Fitting a small binder to a histidine-containing phosphotransfer protein

How does a small protein hold on to a surface that is part oil and part salt? The site on this histidine-containing phosphotransfer protein from Moraceae is mostly helical, and it mixes leucines, a phenylalanine and methionines with glycines, serines and charged side chains. A binder must cover the nonpolar parts without stranding polar groups away from water.

The target sequence: MEPNSTDPLREQLAIMRNSLLDEKMLDIHFRLLETLELENKEKPNFVEDTMNMYFESSAEKIAIFEDALENPPSDFSDLKRHIYQFKGSSGSVGAIKVMNEVVRLIECIDKGDIEGAKIVVQHIKKERDTLEGRLEPYFQVSFRSNYQKSIFDSLY

The starting design, a 64-residue minibinder: NDDRDDELKEIAAILIFGLLYYYNDDEDEDEDDVEKARDEFIEFAKEYTVNEAIEIFLYLLKLF

Here is the predicted structure of the unmutated complex.
Amino acid sequence: MEPNSTDPLREQLAIMRNSLLDEKMLDIHFRLLETLELENKEKPNFVEDTMNMYFESSAEKIAIFEDALENPPSDFSDLKRHIYQFKGSSGSVGAIKVMNEVVRLIECIDKGDIEGAKIVVQHIKKERDTLEGRLEPYFQVSFRSNYQKSIFDSLY
Amino acid sequence: NDDRDDELKEIAAILIFGLLYYYNDDEDEDEDDVEKARDEFIEFAKEYTVNEAIEIFLYLLKLF
């Protein structure tokens, strides 16, 4: 009854994830999240919960970036701390396209190119929003898989 | 089992290492040094339980 490799919903999830990996929307770190969820019954929604934390944090970071670039501070050290935090979280969850744009943002800030930085922040926002939208159907299938498993376990 | 627990600890450690490594300002292009540091971190992380490692990862991710 535990993980069934022939489960149609799990097969659909693998197809969806492989598509995202092939498109470079995600990298291997996302597969590590999936493995932890599959092998650890204590956190059955681990991937979705992790990615939701990431998306909530990323939205807050983007707002901080937009505010700072419209009202540039005299000292960019606090802004750079937020940018590096976002780089870390993006890399860790496998959001490689977002992370690559964050690196470009760092380059703009280091050059003092504020107008270039504003453009890159909009690219970050677009890539982040695109990834969230692409993962929505993945998590809907994941929810169905978990629900079916939960009903089956409660009957037996 | 012990092998499965060690594998899950390694995975969680890799995620924590990635978070901290990409966070640091010091981007080193020498992949051999990065890989060695990751392997040493994985070995050190064996002192934690799987759940402890996962909770550390989630805690750090939340801070970010």

Every structure and outcome here is computed, so each verdict comes from a prediction and none from an assay. All mutations are in the binder, and each mutant is built on the running best and compared with it.

1. Problem. In helix 3, the binder's F57 rests against target L33, F46 and T50, while its L63 only grazes target Q85. Would predicted binding be better or worse after F57→L and L63→S?

Solution. Worse, apparently. L57 merely brushes target F46 and S92, and S63 stays at the fringe of Q85. A leucine may be too small to cover the patch that the ring covered, although the two mutations are not tested separately. The starting design remains the running best.

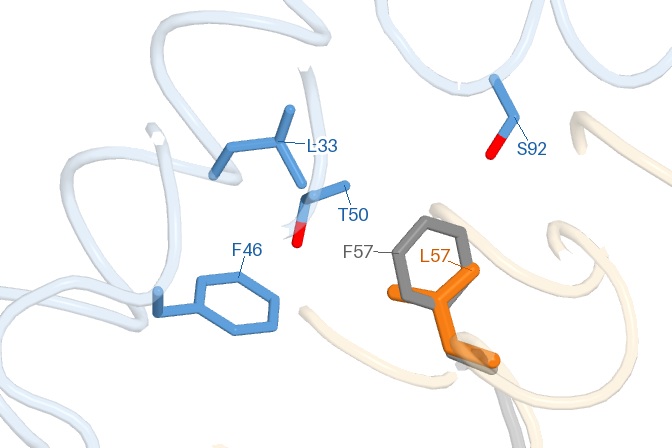
F57→L beside target L33, F46, T50 and S92, with the old side chain gray, the new one orange and target residues blue. In every panel, a dashed line is a polar contact in that particular model; the text counts only contacts that most of the models share.

2. Problem. L15, in binder helix 1, lies against target H29, L32 and L33, with a backbone hydrogen bond to target S92. The binder's terminal F64 contacts target Q85 and G88, with backbone hydrogen bonds to target S57 and K61. Could L15→R with F64→H boost predicted affinity?

Solution. No, it likely reduces binding greatly, and both mutations are dropped. The mutant cannot be placed on the target with confidence, so no new contacts can be described. A charge among leucines and a more polar terminal ring could each be costly.

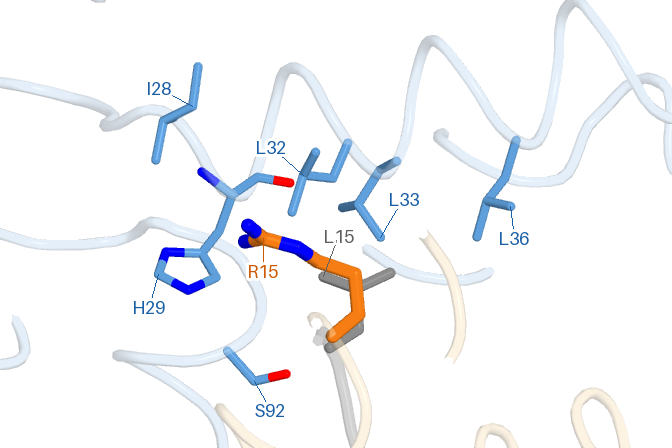
L15→R, with the mutant laid onto the earlier design's pose, near target H29, L32, L33, L36 and S92.

3. Problem. Binder L63 has only its glancing contact with target Q85. Claim: the L63→V mutant and the running best are predicted to bind about equally. True or false?

Solution. True, about equally. V63 is just as peripheral, which probably explains the tie, though the backbone hydrogen bond between binder L15 and target S92 disappears. A tie leaves the running best unchanged.

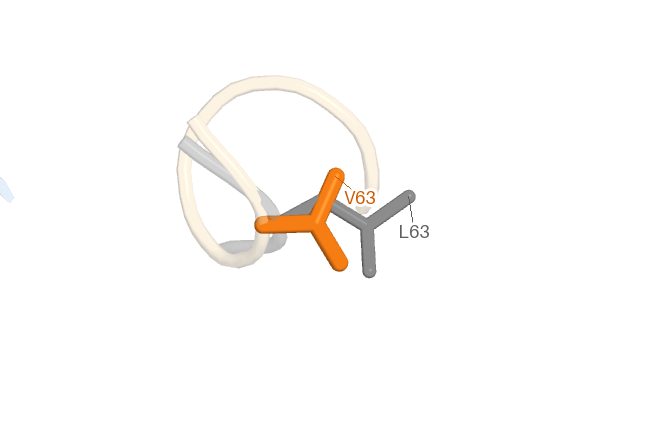
L63→V, with no target residue close enough to be drawn.

4. Problem. In helix 1, binder L8 touches target L36 and E39, and binder I11 touches target L32, T35 and L36. Is the version with L8→Y and I11→W expected to be a better binder than the running best?

Solution. No, it is predicted to be a far poorer one, and is discarded. Y8 meets target T35 and hydrogen-bonds to E39, and W11 keeps L32 and T35, but both lose L36. Binder A12 and L15 touch that leucine instead, while binder L61 loses target V93. The large rings may shift how the helix sits, but neither can be blamed individually.

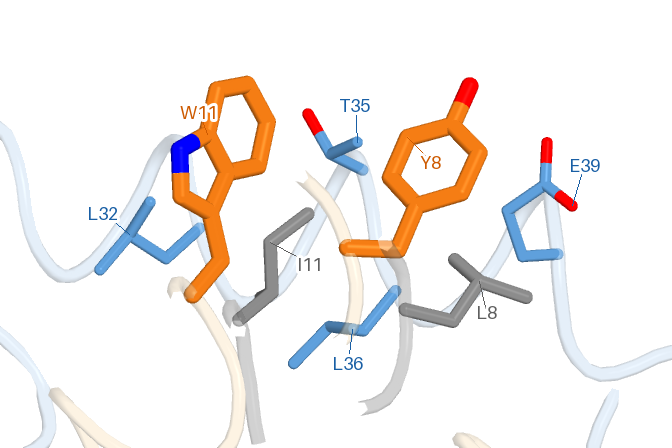
L8→Y and I11→W with target L32, T35, L36 and E39.

5. Problem. Binder E55, in helix 3, forms a salt bridge with target K43. Would the modelled binding be better or worse after E55→D?

Solution. Neither, it should be similar. Aspartate is a carbon shorter but still makes the salt bridge, presumably because a flexible lysine can meet either acid. E55 stays.

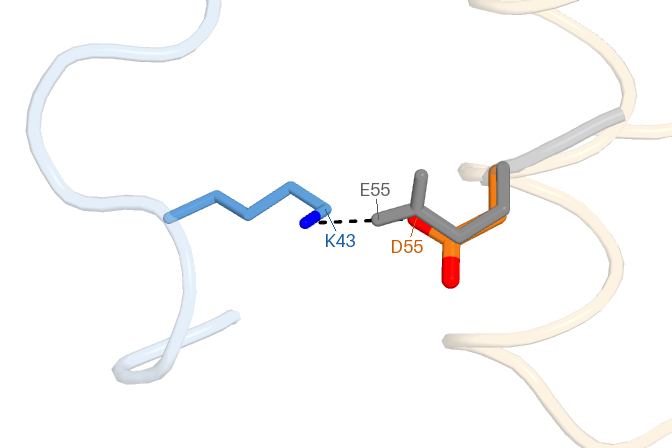
E55→D beside target K43.

6. Problem. Binder Y22, in helix 1, spreads over target K87, G88, G91 and M99. Could Y22→N boost the computed affinity?

Solution. No, binding likely stays level. N22 touches only target K87, with which it gains a backbone hydrogen bond. That bond may offset the lost surface, or the ring may contribute less than its reach suggests. Y22 is retained.

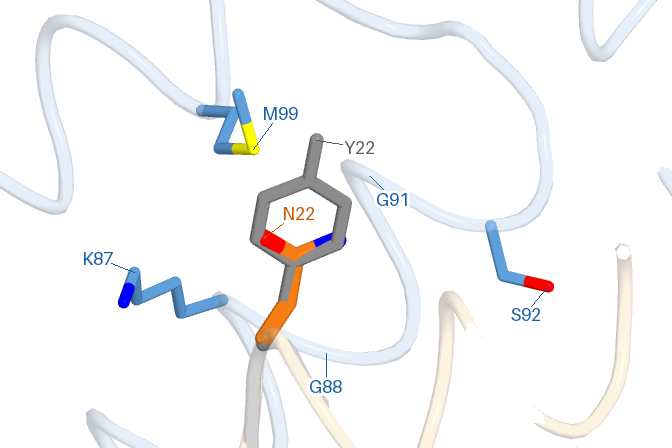
Y22→N near target K87, G88, G91, S92 and M99.

7. Problem. In helix 1, binder A12 hardly reaches target L36, and binder L19 lies over target G88, S89 and S92. Claim: the mutant with A12→V and L19→M matches the running best in predicted binding. True or false?

Solution. False; the mutant is predicted to bind better. V12 now sits firmly against target L36, and M19 covers G88 and S92 but leaves S89. Binder I54 loses target L36, and binder L58 loses target K43. Valine may fill a small nonpolar gap, and flexible methionine may suit a surface of small residues, but the credit belongs to the pair. Both are carried into the new running best.

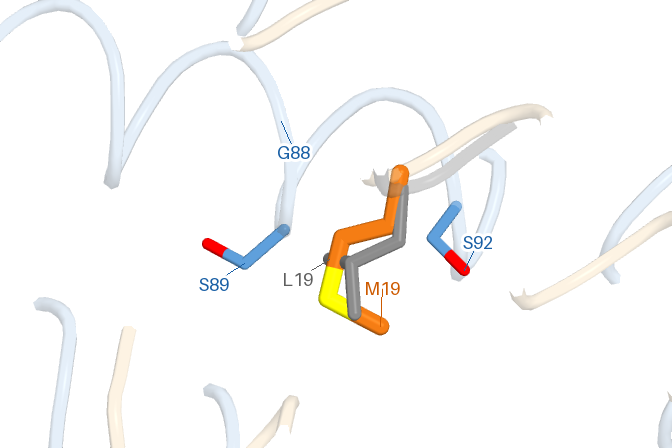
L19→M over target G88, S89 and S92.

8. Problem. Binder L8 still leans on target L36 and E39. Does the prediction make the L8→M version a better binder than the running best?

Solution. No, they are on par. M8 keeps both contacts and extends to target N40. It seems to do much the same job as leucine, and L8 stays.

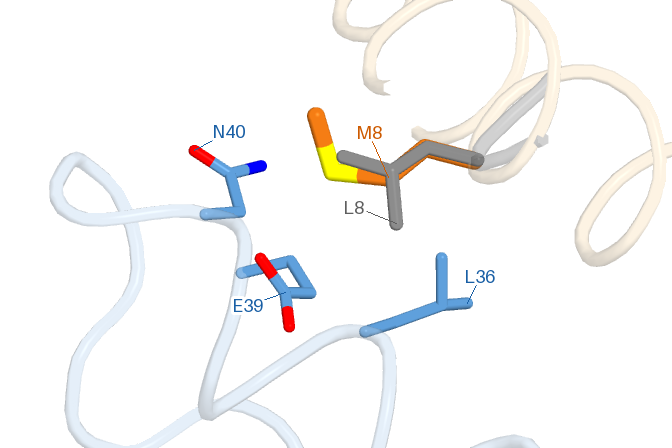
L8→M with target L36, E39 and N40.

9. Problem. Binder D25 sits in the loop after helix 1 and makes no consistent contact with the target. Would predicted binding be better or worse after D25→G?

Solution. Better. G25 only skims target Y84 and K87, and binder R4 loses its close packing against target E39, so the contacts do not explain the gain. Perhaps glycine lets the loop turn more comfortably, or it helps to remove a charge from a very acidic stretch. G25 joins the running best.

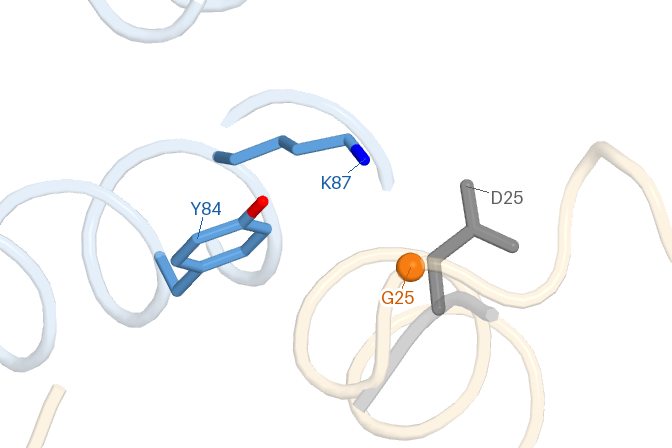
D25→G near target Y84 and K87.

10. Problem. Binder F57 still covers target L33, F46 and T50. Could F57→Y boost predicted affinity?

Solution. No, binding likely stays level. Y57 holds on to target L33 and F46, gives up T50, and hydrogen-bonds to S92. The ring is preserved and the hydroxyl finds a partner, which may make this an even trade. F57 remains.

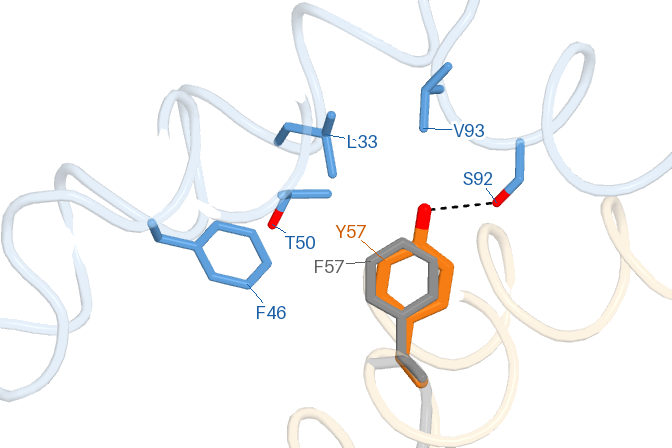
F57→Y among target L33, F46, T50, S92 and V93.

11. Problem. Binder L8 contacts target L36 and E39, and binder L58, in helix 3, contacts target F46 and M53. Claim: with L8→E and L58→N, the computed binding is about equal to that of the running best. True or false?

Solution. True, about equally. E8 keeps its predecessor's contacts and hydrogen-bonds to the backbone of target N40, but it brings negative charge close to E39, as binder E7 now does too. N58 retains only target M53. Binder R4 loses its salt bridge, and binder L61 trades target V93 for M53. Positions 8 and 58 may be exposed enough to accept polar groups. Neither mutation is adopted.

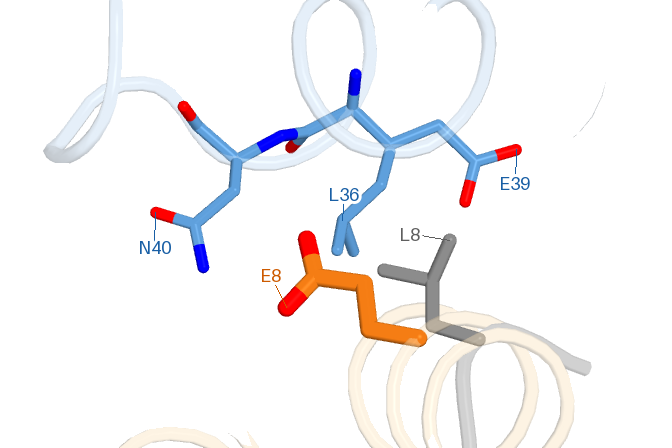
L8→E beside target L36, E39 and N40.

12. Problem. Binder R4, early in helix 1, forms a salt bridge with target E39, and binder F57 lies on target L33, F46 and T50. Is the version with R4→L and F57→Y expected to outdo the running best?

Solution. No, they are on par, and nothing is carried forward. L4 simply rests against target E39, while Y57 touches L33 and again hydrogen-bonds to S92. Since F57→Y is neutral alone, the salt bridge appears dispensable, perhaps because water competes for both charges.

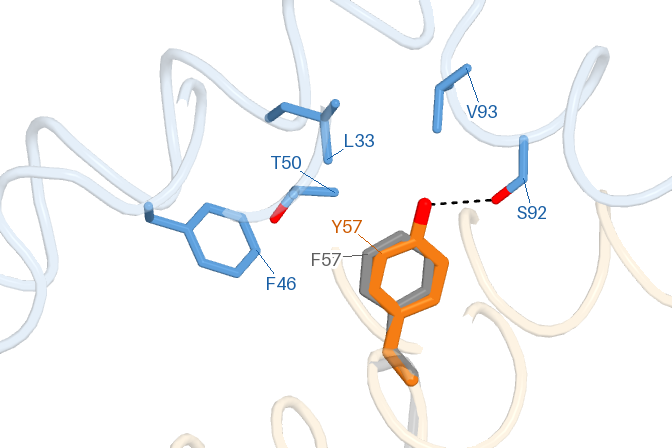
F57→Y with target L33, F46, T50, S92 and V93.

13. Problem. Binder R4 pairs with target E39, and binder L15 nestles against target H29, L32 and L33. Would modelled binding be better or worse after R4→L and L15→F?

Solution. Much worse, apparently. L4 again rests on target E39. F15 keeps the leucine's contacts and adds packing against target L36 and S92, but binder I14 loses target L32 and binder F57 loses target L33. Because R4→L is tolerated in mutant 12, suspicion falls on the new ring, which may crowd its neighbours off the target. Both mutations are dropped.

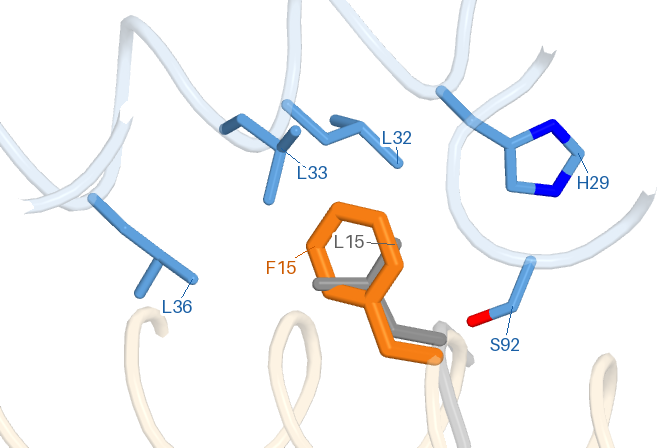
L15→F among target H29, L32, L33, L36 and S92.

14. Problem. Binder L15 sits against target H29, L32 and L33, and binder Y23, also in helix 1, lies along target Y84 and Q85. Could L15→F with Y23→F boost the expected affinity?

Solution. No, it likely reduces binding sharply, and the running best stands. F23 keeps the tyrosine's contacts. F15 again spreads onto target L36 and S92, and binder I14 and F57 again lose their leucine partners. L15→F is never tried alone, but the same losses in both mutants suggest that it is too bulky. A residue can touch more of the target and still make the whole interface fit less well.

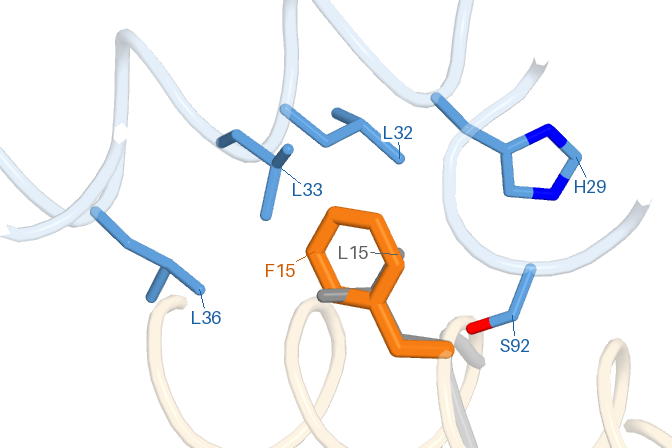
L15→F against target H29, L32, L33, L36 and S92.

15. Problem. Binder Y22 now contacts target K87, G91 and M99, with a backbone hydrogen bond to K87, and binder G25 skims target Y84 and K87. Claim: the mutant with Y22→N and G25→A is predicted to bind about as well as the running best. True or false?

Solution. False; the mutant is predicted to bind worse, and is set aside. N22 keeps only target K87 and the hydrogen bond, while A25 just grazes that lysine. Binder E27 loses a salt bridge to K87, binder F64 loses target G88, and binder I14 loses target L32. Y22→N is neutral in mutant 6, which points toward the loop preferring glycine's freedom, although that comparison uses an earlier design.

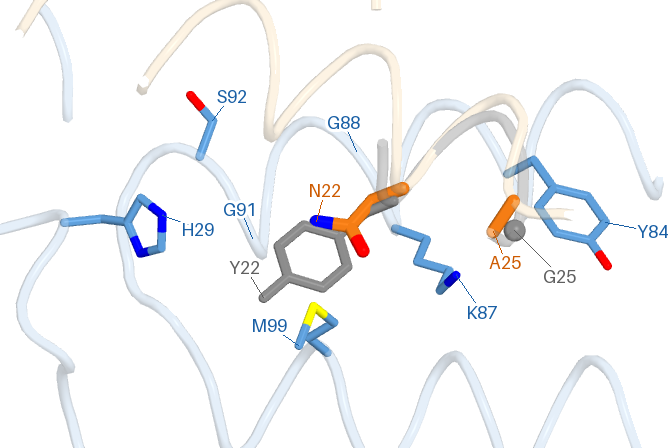
Y22→N and G25→A near target Y84, K87, G88, G91 and M99.

16. Problem. Binder F64 lies against target Q85 and G88, with a backbone hydrogen bond to target K61. Is the F64→S version expected to be a better binder than the running best?

Solution. No, it is predicted to be far poorer, so F64 stays. S64 makes only faint contact with target S57, K61 and Q85. Farther away, binder I14 and L15 lose target L32 and L33 respectively, and binder Y22 loses its hydrogen bond. With no second mutation involved, the cost belongs to this one. The ring probably anchors the binder's end on the surface that target G88, having no side chain, leaves open.

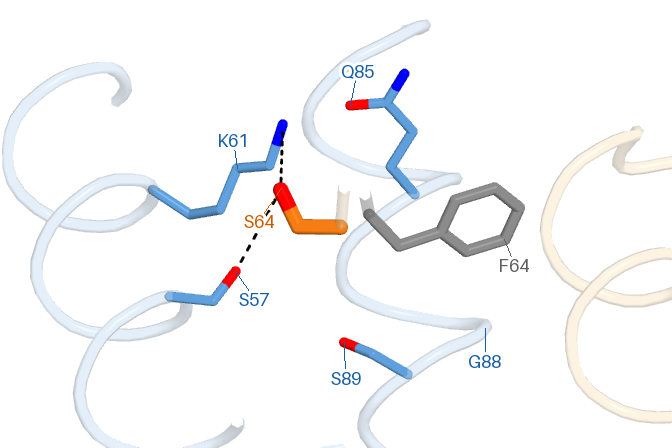
F64→S near target S57, K61, Q85, G88 and S89.

17. Problem. Binder R4 has its salt bridge to target E39, and binder F64 covers target Q85 and G88. Would computed binding be better or worse after R4→H and F64→S?

Solution. Much worse, apparently, and neither mutation is kept. H4 touches and hydrogen-bonds to target E39. S64 contacts target Q85 and forms hydrogen bonds with S89 and, through backbone, S57, yet the distant losses of mutant 16 recur. F64→S alone is enough for a fall of this kind, and the new polar contacts seem unable to replace the ring.

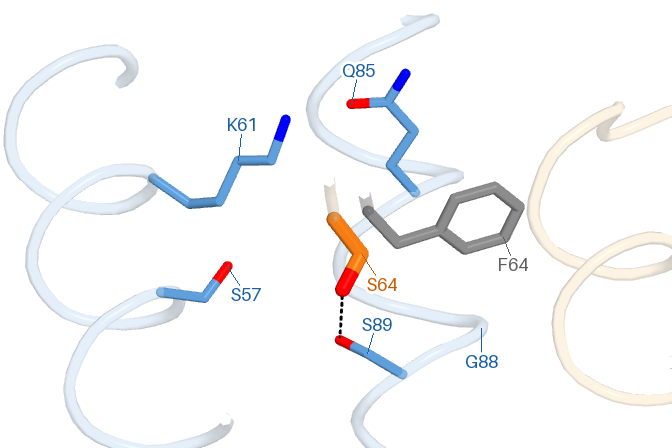
F64→S with target S57, K61, Q85, G88 and S89.

The overall best design is mutant 9, which carries A12→V, L19→M and D25→G. It is predicted to bind far better than the starting design, and its modelled interface is a confident one.

The final sequence: NDDRDDELKEIVAILIFGMLYYYNGDEDEDEDDVEKARDEFIEFAKEYTVNEAIEIFLYLLKLF

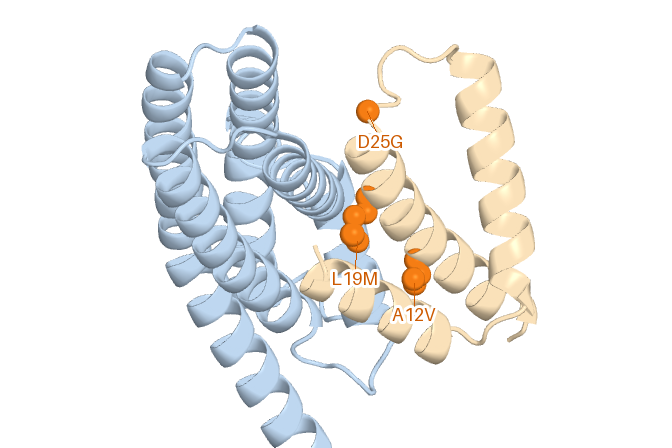
The whole final complex, with the target pale blue, the binder pale orange and the side chains that differ from the start as orange spheres.

So what does this target want from a binder? The predictions favor nonpolar side chains of well-matched size against its L32, L33 and L36: leucine at binder position 15, with I11, V12 and I14 alongside. They favor an aromatic ring, phenylalanine or tyrosine, at binder position 57 by target L33 and F46, and most clearly phenylalanine at position 64 over target Q85 and G88. Binder M19, which arrives together with V12, covers target G88 and S92, and glycine is the preferred residue in the binder's loop at position 25.

The predictions are more forgiving at binder positions 4, 8, 55, 58 and 63, and on the starting design at 22, where substitutions can leave binding level. They argue against serine at binder position 64 and, from paired mutations only, against a ring or a positive charge at 15, large rings at 8 and 11 together, leucine at 57 and alanine at 25.